Student: The starting design is an antibody Fv against a bacterial CheY-like chemotaxis protein.

Target: MKPIKILLVEDNEGDIVLTCDALEDCRIVNEVTVIRDGESAINFFKNLKDKDSRPDLVLLDINLPKKNGIEVLIFLKNNETYKQMPVIMLTTSSSEKDITLSYKNYANCYITKPIEVAEFMEAITKIEEFWFNIVTIPQR

Starting design: VH: DVKLQESGGGLVQPGGSLKLSCAASGFTFSSYRMSWVRQTPEKRLEWVAFISSDGSNKYYPDTVKGRFTISRDNAKNTLYLQMNSLKEDTAMYYCARIDTWHYQGMHMDVWGAGTTVTVSS VL: DIQMTQSPSSLSASLGGKVTITCKASQDILAFLAWYQHKPGKGPRLLIHHASRLQPGIPSRFSGSGSGRDYSFSISNLEPEDIATYYCLQYYGDWTFGGGTKLEIK

Modelled complex:
């Protein structure tokens, strides 16, 4: 059985560690690729060779260097190959502007990061439970 | 246990054609992406072809695009490289398996011993 | 194309010693980098993938590190069987290899 492929686009090292630790503890075998800026995230998708290389899910922060998460979201959702792929905004921003802009550009979900470590890790566990155990996602 | 064995190399004239084969054993061939890589007389390694596990995606560098065609027969566990319009293509040609079990693994994890192609007049 | 600059092109070192080989990419390759050992008459042998992940069965005296554009590969406690040419490979984009490093034991 192939691992679930997760792309984490995040530049905060603390959040990367917490997210990866929470996903490592999940029941479903998964692989996480970490990318720390928006330009590199776009280039990652441009370099994919086949359907088996595609992520099953993208966890995407808005506040990224070079190109921000909204720019990455727009790239993915305007691409015929990638627009079906679930993109979950996972970000410190709770602004109405960022929420509205994310859904306007077809984000599948918007989650404001909890401040407390235990709540943050629980949120990651709930994302895994919902998207991999409950929701049916398109075959890549 | 896992084995790749190339064949079909030889001496050809410029402008000529040659077809290389690679026999695979010890693994489920149809589950793996495959590639051809060559080592030039100057000892440089160059990727020359990629094929996805079901054969639906094929990629080549500009140096060989239009002249080389990669293909596979999953029923026979065999990878092929058709080389046409040969010119500065003298090299040792390796069949290589691409790791498909790690998300971050598009590297070549198993190689054959190679087959030599010499293009000379 | 992503260019890989491998240094040095050749090395000579003593048994039991340590050597370090570097590869510099023309852009960030996100640790999508492998190291290979190549001996005459054989195909290349994968030693390390994802910059630092040692392949099963490869001795721990082989190591790799790096990020971004800058990567290193080291062999400690050199043994006679380590005589070979070593190559890096980036696989972030279309595959490109470093120019190789020929290692000799004096």
């Amino acid at each position: 059985m192939k691992p679930i492929k997760i792309l984490l686009v995040e530049d905060n090292e603390g959040d990367i560690v917490l997210t990866c630790d929470a996903l490592e503890d999940c029941r479903i075998v998964n692989e996480v690729t970490v990318i720390r800026d928006g330009e590199s995230a776009i280039n990652f998708f441009k370099n994919l060779k086949d359907k088996d290389s595609r992520p099953d899910l993208v966890l995407l922060d808005i506040n990224l260097p070079k190109k921000n998460g909204i720019e990455v979201l727009i790239f993915l959702k305007n691409n015929e190959t990638y627009k079906q792929m679930p993109v979950i905004m996972l970000t410190t921003s709770s602004s109405e502007k960022d929420i509205t802009l994310s859904y306007k550009n077809y984000a599948n979900c918007y989650i404001t990061k909890p401040i407390e470590v235990a709540e943050f890790m629980e949120a990651i566990t709930k994302i895994e439970e919902f998207w991999f155990n409950i929701v049916t996602i398109p075959q890549r | 246990d896992v084995k790749l064995q190339e064949s079909g190399g030889g001496l050809v004239q410029p402008g000529g054609s040659l077809k290389l084969s690679c026999a695979a054993s010890g693994f489920t061939f149809s589950s793996y992406r495959m590639s051809w890589v060559r080592q030039t007389p100057e000892k440089r390694l160059e990727w020359v072809a990629f094929i996805s596990s079901d054969g639906s995606n094929k990629y080549y560098p500009d140096t060989v695009k239009g002249r080389f065609t990669i293909s596979r027969d999953n029923a026979k566990n065999t990878l092929y490289l058709q080389m046409n319009s040969l010119k500065e293509d003298t090299a040792m040609y390796y069949c290589a398996r691409i790791d498909t079990w790690h998300y971050q693994g598009m590297h070549m994890d198993v190689w054959g011993a190679g087959t030599t192609v010499t293009v000379s007049s | 194309d992503i260019q890989m600059t491998q240094s040095p092109s050749s090395l000579s070192a003593s048994l039991g010693g340590k050597v370090t080989i570097t590869c510099k990419a023309s852009q960030d390759i996100l640790a999508f980098l492998a190291w290979y050992q190549h001996k005459p008459g054989k195909g290349p042998r994968l030693l390390i993938h994802h910059a630092s992940r040692l392949q099963p069965g490869i001795p721990s005296r082989f190591s790799g590190s790096g990020s971004g554009r800058d990567y290193s590969f080291s062999i400690s406690n050199l043994e006679p069987e380590d005589i070979a040419t070593y190559y890096c490979l980036q696989y972030y984009g279309d595959w490109t290899f470093g120019g190789g490093t020929k290692l000799e034991i004096k």

How does it sit?

Tutor: Numbering is sequential along each chain, with binder residues marked heavy or light. Heavy F50, Y59 and M106 and light D94 and W95 surround K49 in a target loop, while heavy R33 pairs with target D50. Heavy CDR3 lies against the target's strands, and light F32 and Y92 meet F44 on a target helix. These structures, and every gain or loss we discuss, are computed estimates, not measurements.

Student: Light L30, in CDR1, rests against target I35 and S40. Is light L30→H a gain, a loss or neutral for binding?

Tutor: A large predicted loss, with no reliable pose. A bulkier, more polar ring may fit poorly beside the nonpolar target I35.

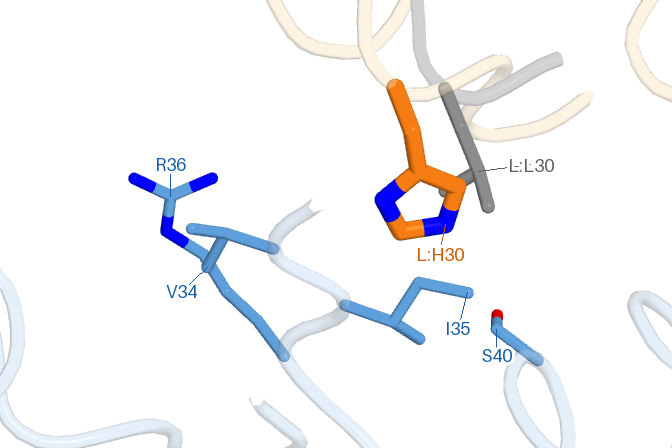
Light L30→H near target V34, I35, R36 and S40, with the old side chain gray, the new one orange and target residues blue. The close-ups each come from a single predicted structure, whose polar contacts are dashed; the text goes by what most predictions agree on, which may be fewer bonds.

Student: Heavy R33, in CDR1, forms a salt bridge with target D50 and a hydrogen bond to target S53. Does heavy R33→K bind more tightly than the parent sequence?

Tutor: No; predicted binding is far weaker, and the placement is uncertain. Lysine keeps the charge, so arginine's reach and ability to bond with two partners probably matter.

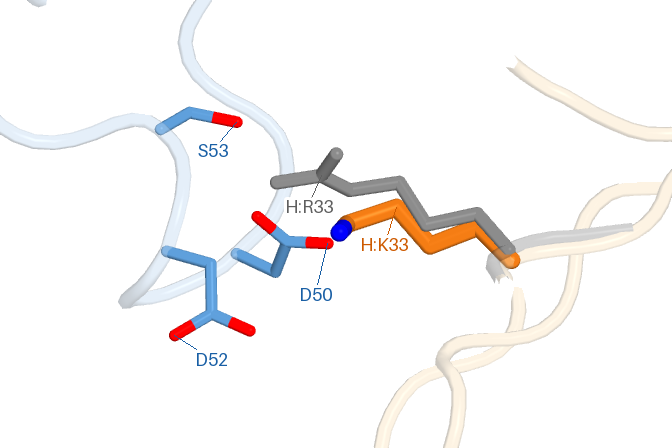
Heavy R33→K, overlaid on the parent's pose, with target D50, D52 and S53.

Student: Heavy Y59, in CDR2, lies against target K49 and hydrogen-bonds to its backbone. Would you expect heavy Y59→L to destabilise the complex?

Tutor: Yes, it is likely destabilised. No dependable pose emerges, but leucine lacks both the ring and the hydroxyl that seem to hold this target loop.

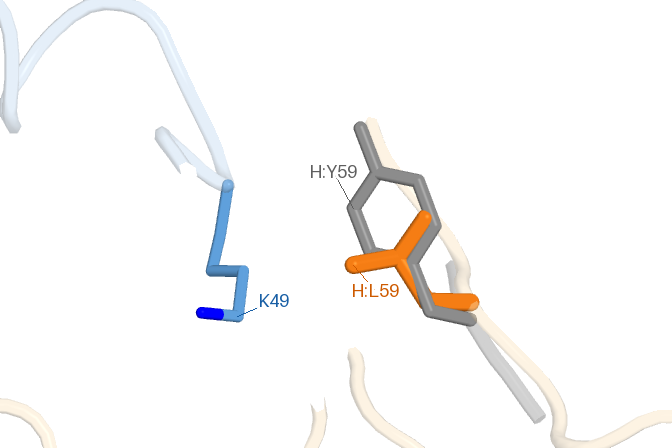
Heavy Y59→L beside target K49.

Student: Heavy H102, in CDR3, only grazes target E31. Would heavy H102→R make the binder better?

Tutor: Probably not; it looks far worse, with no settled pose. Arginine near glutamate sounds attractive, and that faint original contact doesn't explain the drop.

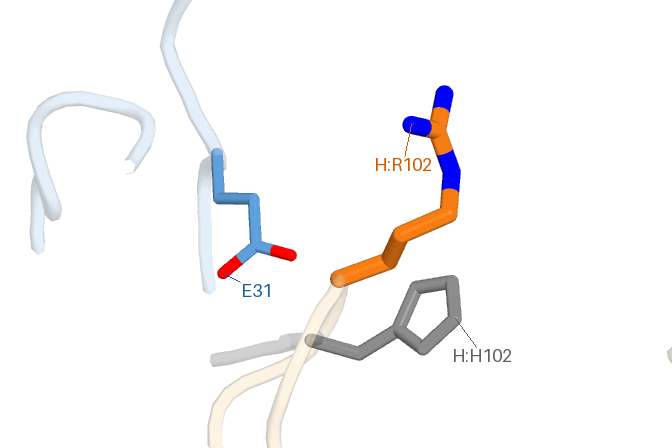
Heavy H102→R beside target E31.

Student: Back to light L30, against target I35 and S40. How would you label light L30→P: gain, loss or neutral?

Tutor: A large predicted gain, and this design becomes the parent sequence. Proline only brushes target S40, but light D28 gains a salt bridge with target K66, and light F32 reaches target T33. The compact, rigid residue may shape the loop so its neighbours fit better.

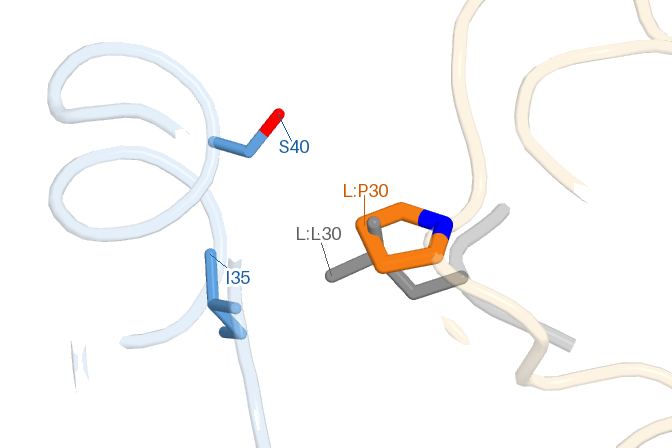
Light L30→P with target I35 and S40.

Student: Light D94, in CDR3, makes a salt bridge with target K49. Does light D94→Q tighten binding?

Tutor: No; computed binding is much weaker, without a trustworthy pose. Neutral glutamine presumably leaves the enclosed lysine without a countercharge.

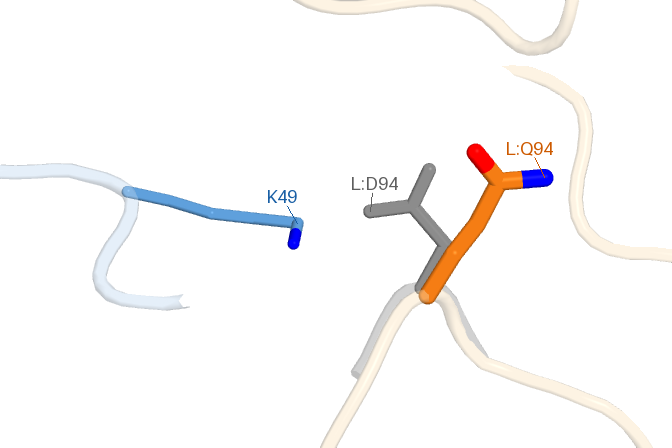
Light D94→Q, overlaid on the parent's pose, with target K49.

Student: Would heavy Y59→P, replacing the tyrosine that holds target K49 and its backbone, destabilise the complex?

Tutor: Very likely, and severely; the binder has no clear placement. Like leucine, proline gives up the ring and hydroxyl, and it may also distort the binder's backbone.

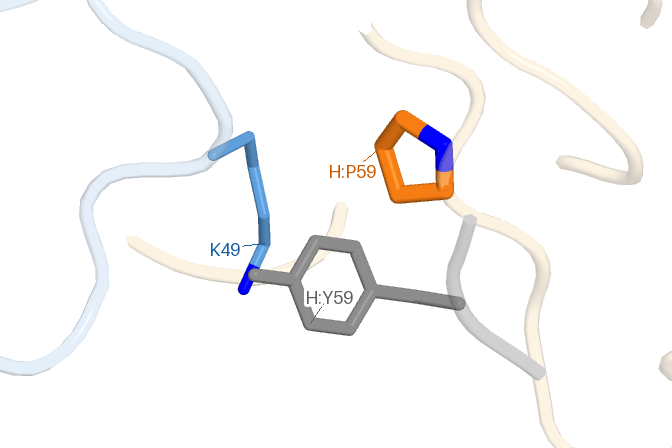
Heavy Y59→P beside target K49.

Student: Heavy T100, in CDR3, just reaches target K5. Would heavy T100→E be an improvement?

Tutor: Probably not; it looks much worse, and no pose is convincing. Glutamate might pair with the lysine, but target E31 is also nearby and could repel it. The contacts don't settle the cause.

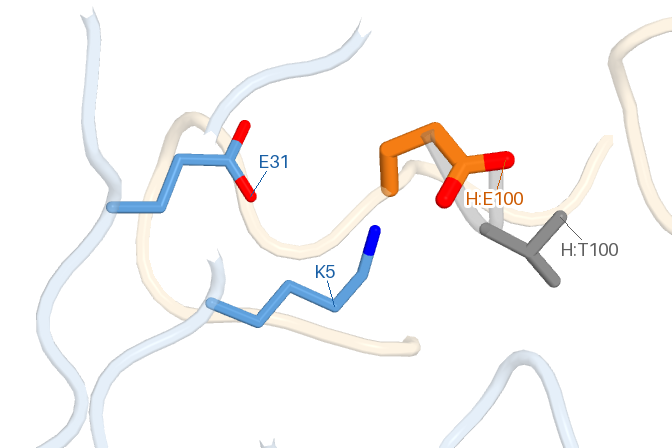
Heavy T100→E with target K5 and E31.

Student: In the parent sequence, heavy S53 in CDR2 skims target D52, while heavy Y103 in CDR3 touches target E31 and bonds to it through its own backbone. Are heavy S53→K and Y103→F together a gain, a loss or neutral?

Tutor: A predicted gain, and both carry forward. Heavy K53 forms a salt bridge with target D52. Heavy F103 keeps the backbone bond and nestles among target K5, I6, L7, E31, T33, F44 and P55, although heavy W101 loses touch with target K2. Charge pairing and a better nonpolar fit are both plausible, but neither replacement can be credited alone.

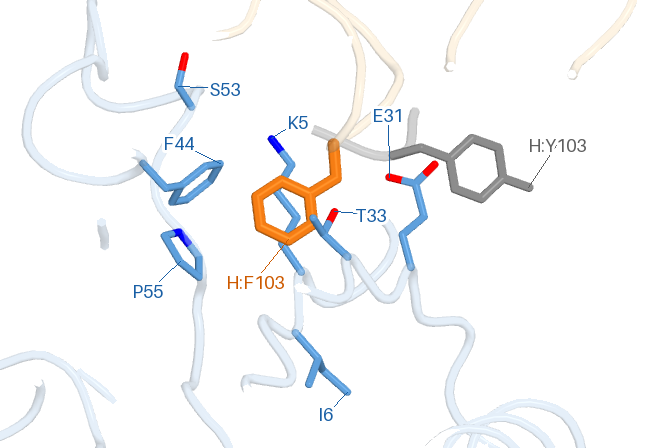
Heavy Y103→F among target K5, I6, E31, T33, F44, S53 and P55.

Student: Light Y92, in CDR3, lies against target N43 and F44 and hydrogen-bonds to the backbone of target S40 and F44. Its own backbone bonds to target N47. Does light Y92→R bind more tightly?

Tutor: No; binding is expected to be far weaker, and the pose is unresolved. A flexible, charged side chain probably cannot stand in for a flat ring against this helix.

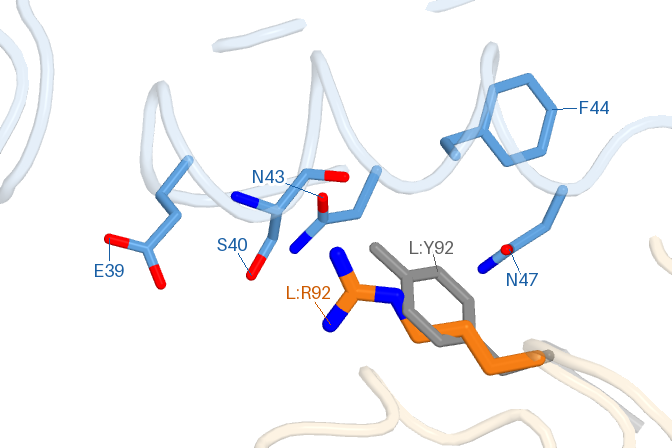
Light Y92→R, overlaid on the parent's pose, with target E39, S40, N43, F44 and N47.

Student: Heavy F103 fills the patch around target I6, L7, F44 and P55. Would you expect heavy F103→I to destabilise the complex?

Tutor: Yes, likely by a lot. Isoleucine keeps most contacts, including the backbone bond, but no longer leans on target E31, which heavy H102 now meets. Heavy Q104 loses its bond to the backbone of target V32, and heavy R33 sits less snugly on target D50. The ring's shape may help seat the surrounding loops.

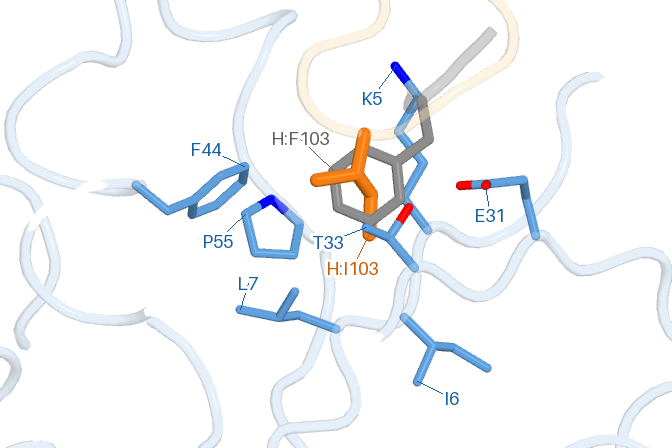
Heavy F103→I among target K5, I6, L7, E31, T33, F44 and P55.

Student: Light G93, in CDR3, lightly touches target N47 and K49. Would light G93→P make the binder better?

Tutor: Probably not; it looks far worse. Proline presses against target N47, but the backbone bond from light Y92 to that residue disappears, as does the bond from heavy Q104 to target V32. New contacts of heavy H102 with target E31 and heavy F103 with target S53 don't compensate. Glycine may permit a loop shape that proline forbids.

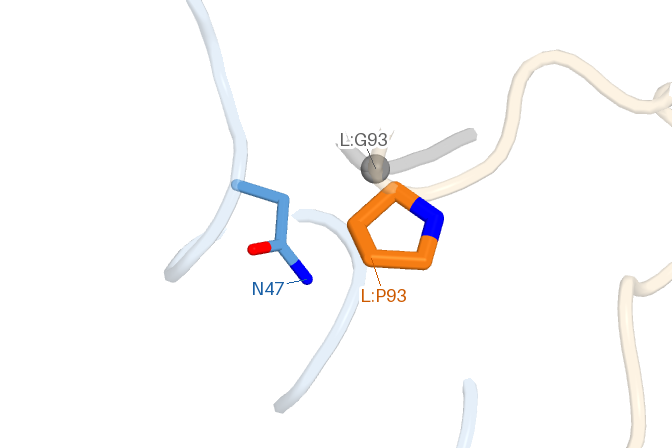
Light G93→P beside target N47.

Student: Consider light Y92 again, with its contacts to target S40, N43, F44 and N47. Is light Y92→I a gain, a loss or neutral?

Tutor: A large computed loss. Only the contact with target F44 survives, suggesting that a branched nonpolar side chain cannot cover the helix as a ring does.

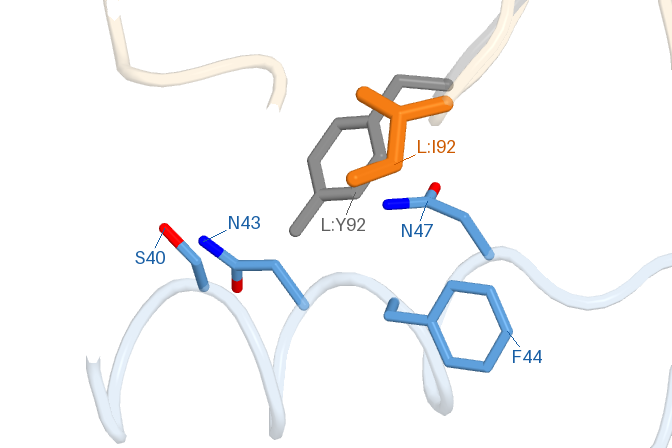
Light Y92→I with target S40, N43, F44 and N47.

Student: Heavy S52, in CDR2, grazes target D50. Does combining heavy S52→H with light Y92→P, at that same helix contact, give tighter binding?

Tutor: No; modelled binding is far weaker, with no credible pose. Proline removes the ring and histidine might crowd the target loop, but their effects can't be separated.

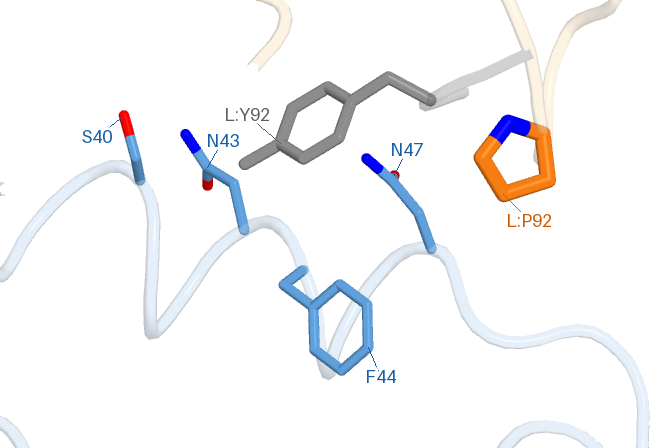
Light Y92→P, overlaid on the parent's pose, with target S40, N43, F44 and N47.

Student: Heavy R33 holds target D50 and S53, and light G93 skims target N47 and K49. Would heavy R33→F with light G93→S destabilise the complex?

Tutor: Yes, it is likely much less stable. The binder adopts a different pose, with heavy F33 against target V17 and D21 and light S93 just reaching target E13. Losing the salt bridge could release the original site, though either replacement may contribute.

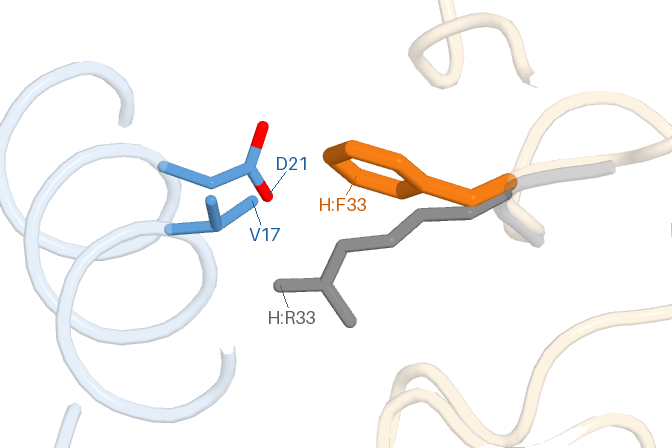
Heavy R33→F with target V17 and D21, the parent binder overlaid on the variant's pose.

Student: Light Y92 covers target N43 and F44 and hydrogen-bonds to the helix backbone. Would light Y92→F make the binder better?

Tutor: Probably, yes, and it carries forward. Phenylalanine keeps both packing contacts and the backbone bond to target N47, giving up the bonds to target S40 and F44. The ring seems to be what counts; the hydroxyl's bonds may not repay the cost of removing it from water.

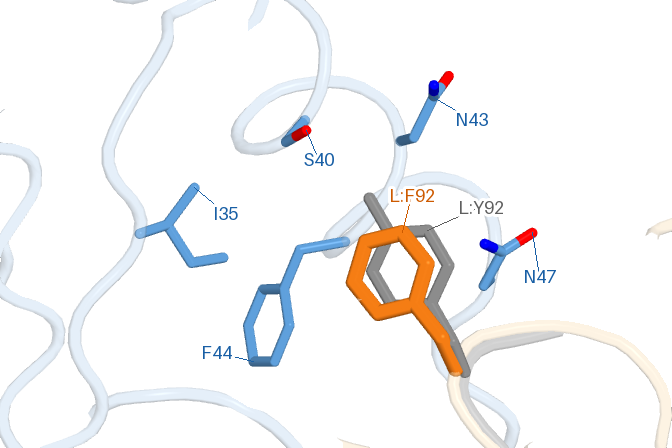
Light Y92→F with target I35, S40, N43, F44 and N47.

Student: Which design ranks highest overall?

Tutor: The one combining light L30→P and Y92→F with heavy S53→K and Y103→F. It ranks far above the start, and its interface is confidently predicted.

Its sequence: VH: DVKLQESGGGLVQPGGSLKLSCAASGFTFSSYRMSWVRQTPEKRLEWVAFISKDGSNKYYPDTVKGRFTISRDNAKNTLYLQMNSLKEDTAMYYCARIDTWHFQGMHMDVWGAGTTVTVSS VL: DIQMTQSPSSLSASLGGKVTITCKASQDIPAFLAWYQHKPGKGPRLLIHHASRLQPGIPSRFSGSGSGRDYSFSISNLEPEDIATYYCLQYFGDWTFGGGTKLEIK

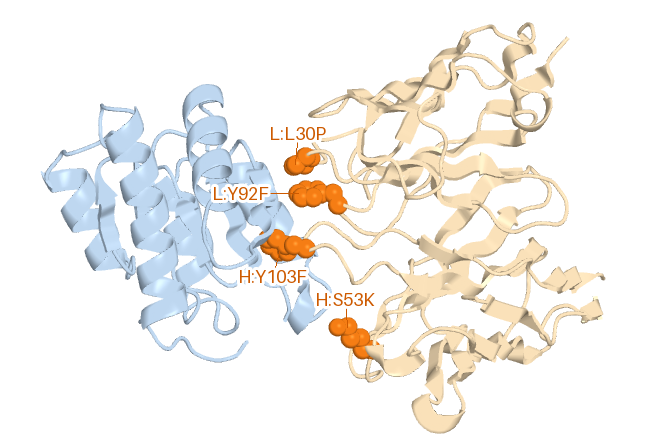
The whole final complex, with the target pale blue, the binder pale orange and side chains that differ from the start as orange spheres.

Student: So what does this target want from a binder?

Tutor: The predictions favor matched charges along the target's K49 to D52 stretch: aspartate at light 94 for target K49, arginine at heavy 33 for target D50, and possibly lysine at heavy 53 for target D52. They also favor tyrosine at heavy 59 against target K49, phenylalanine at heavy 103 and light 92 around target F44, and proline at light 30 and glycine at light 93, probably for loop shape. They argue against trading those rings for aliphatic or charged side chains, neutralising light 94, treating lysine as equivalent to arginine, or adding charges at heavy 100 or 102 merely because an opposite charge lies nearby.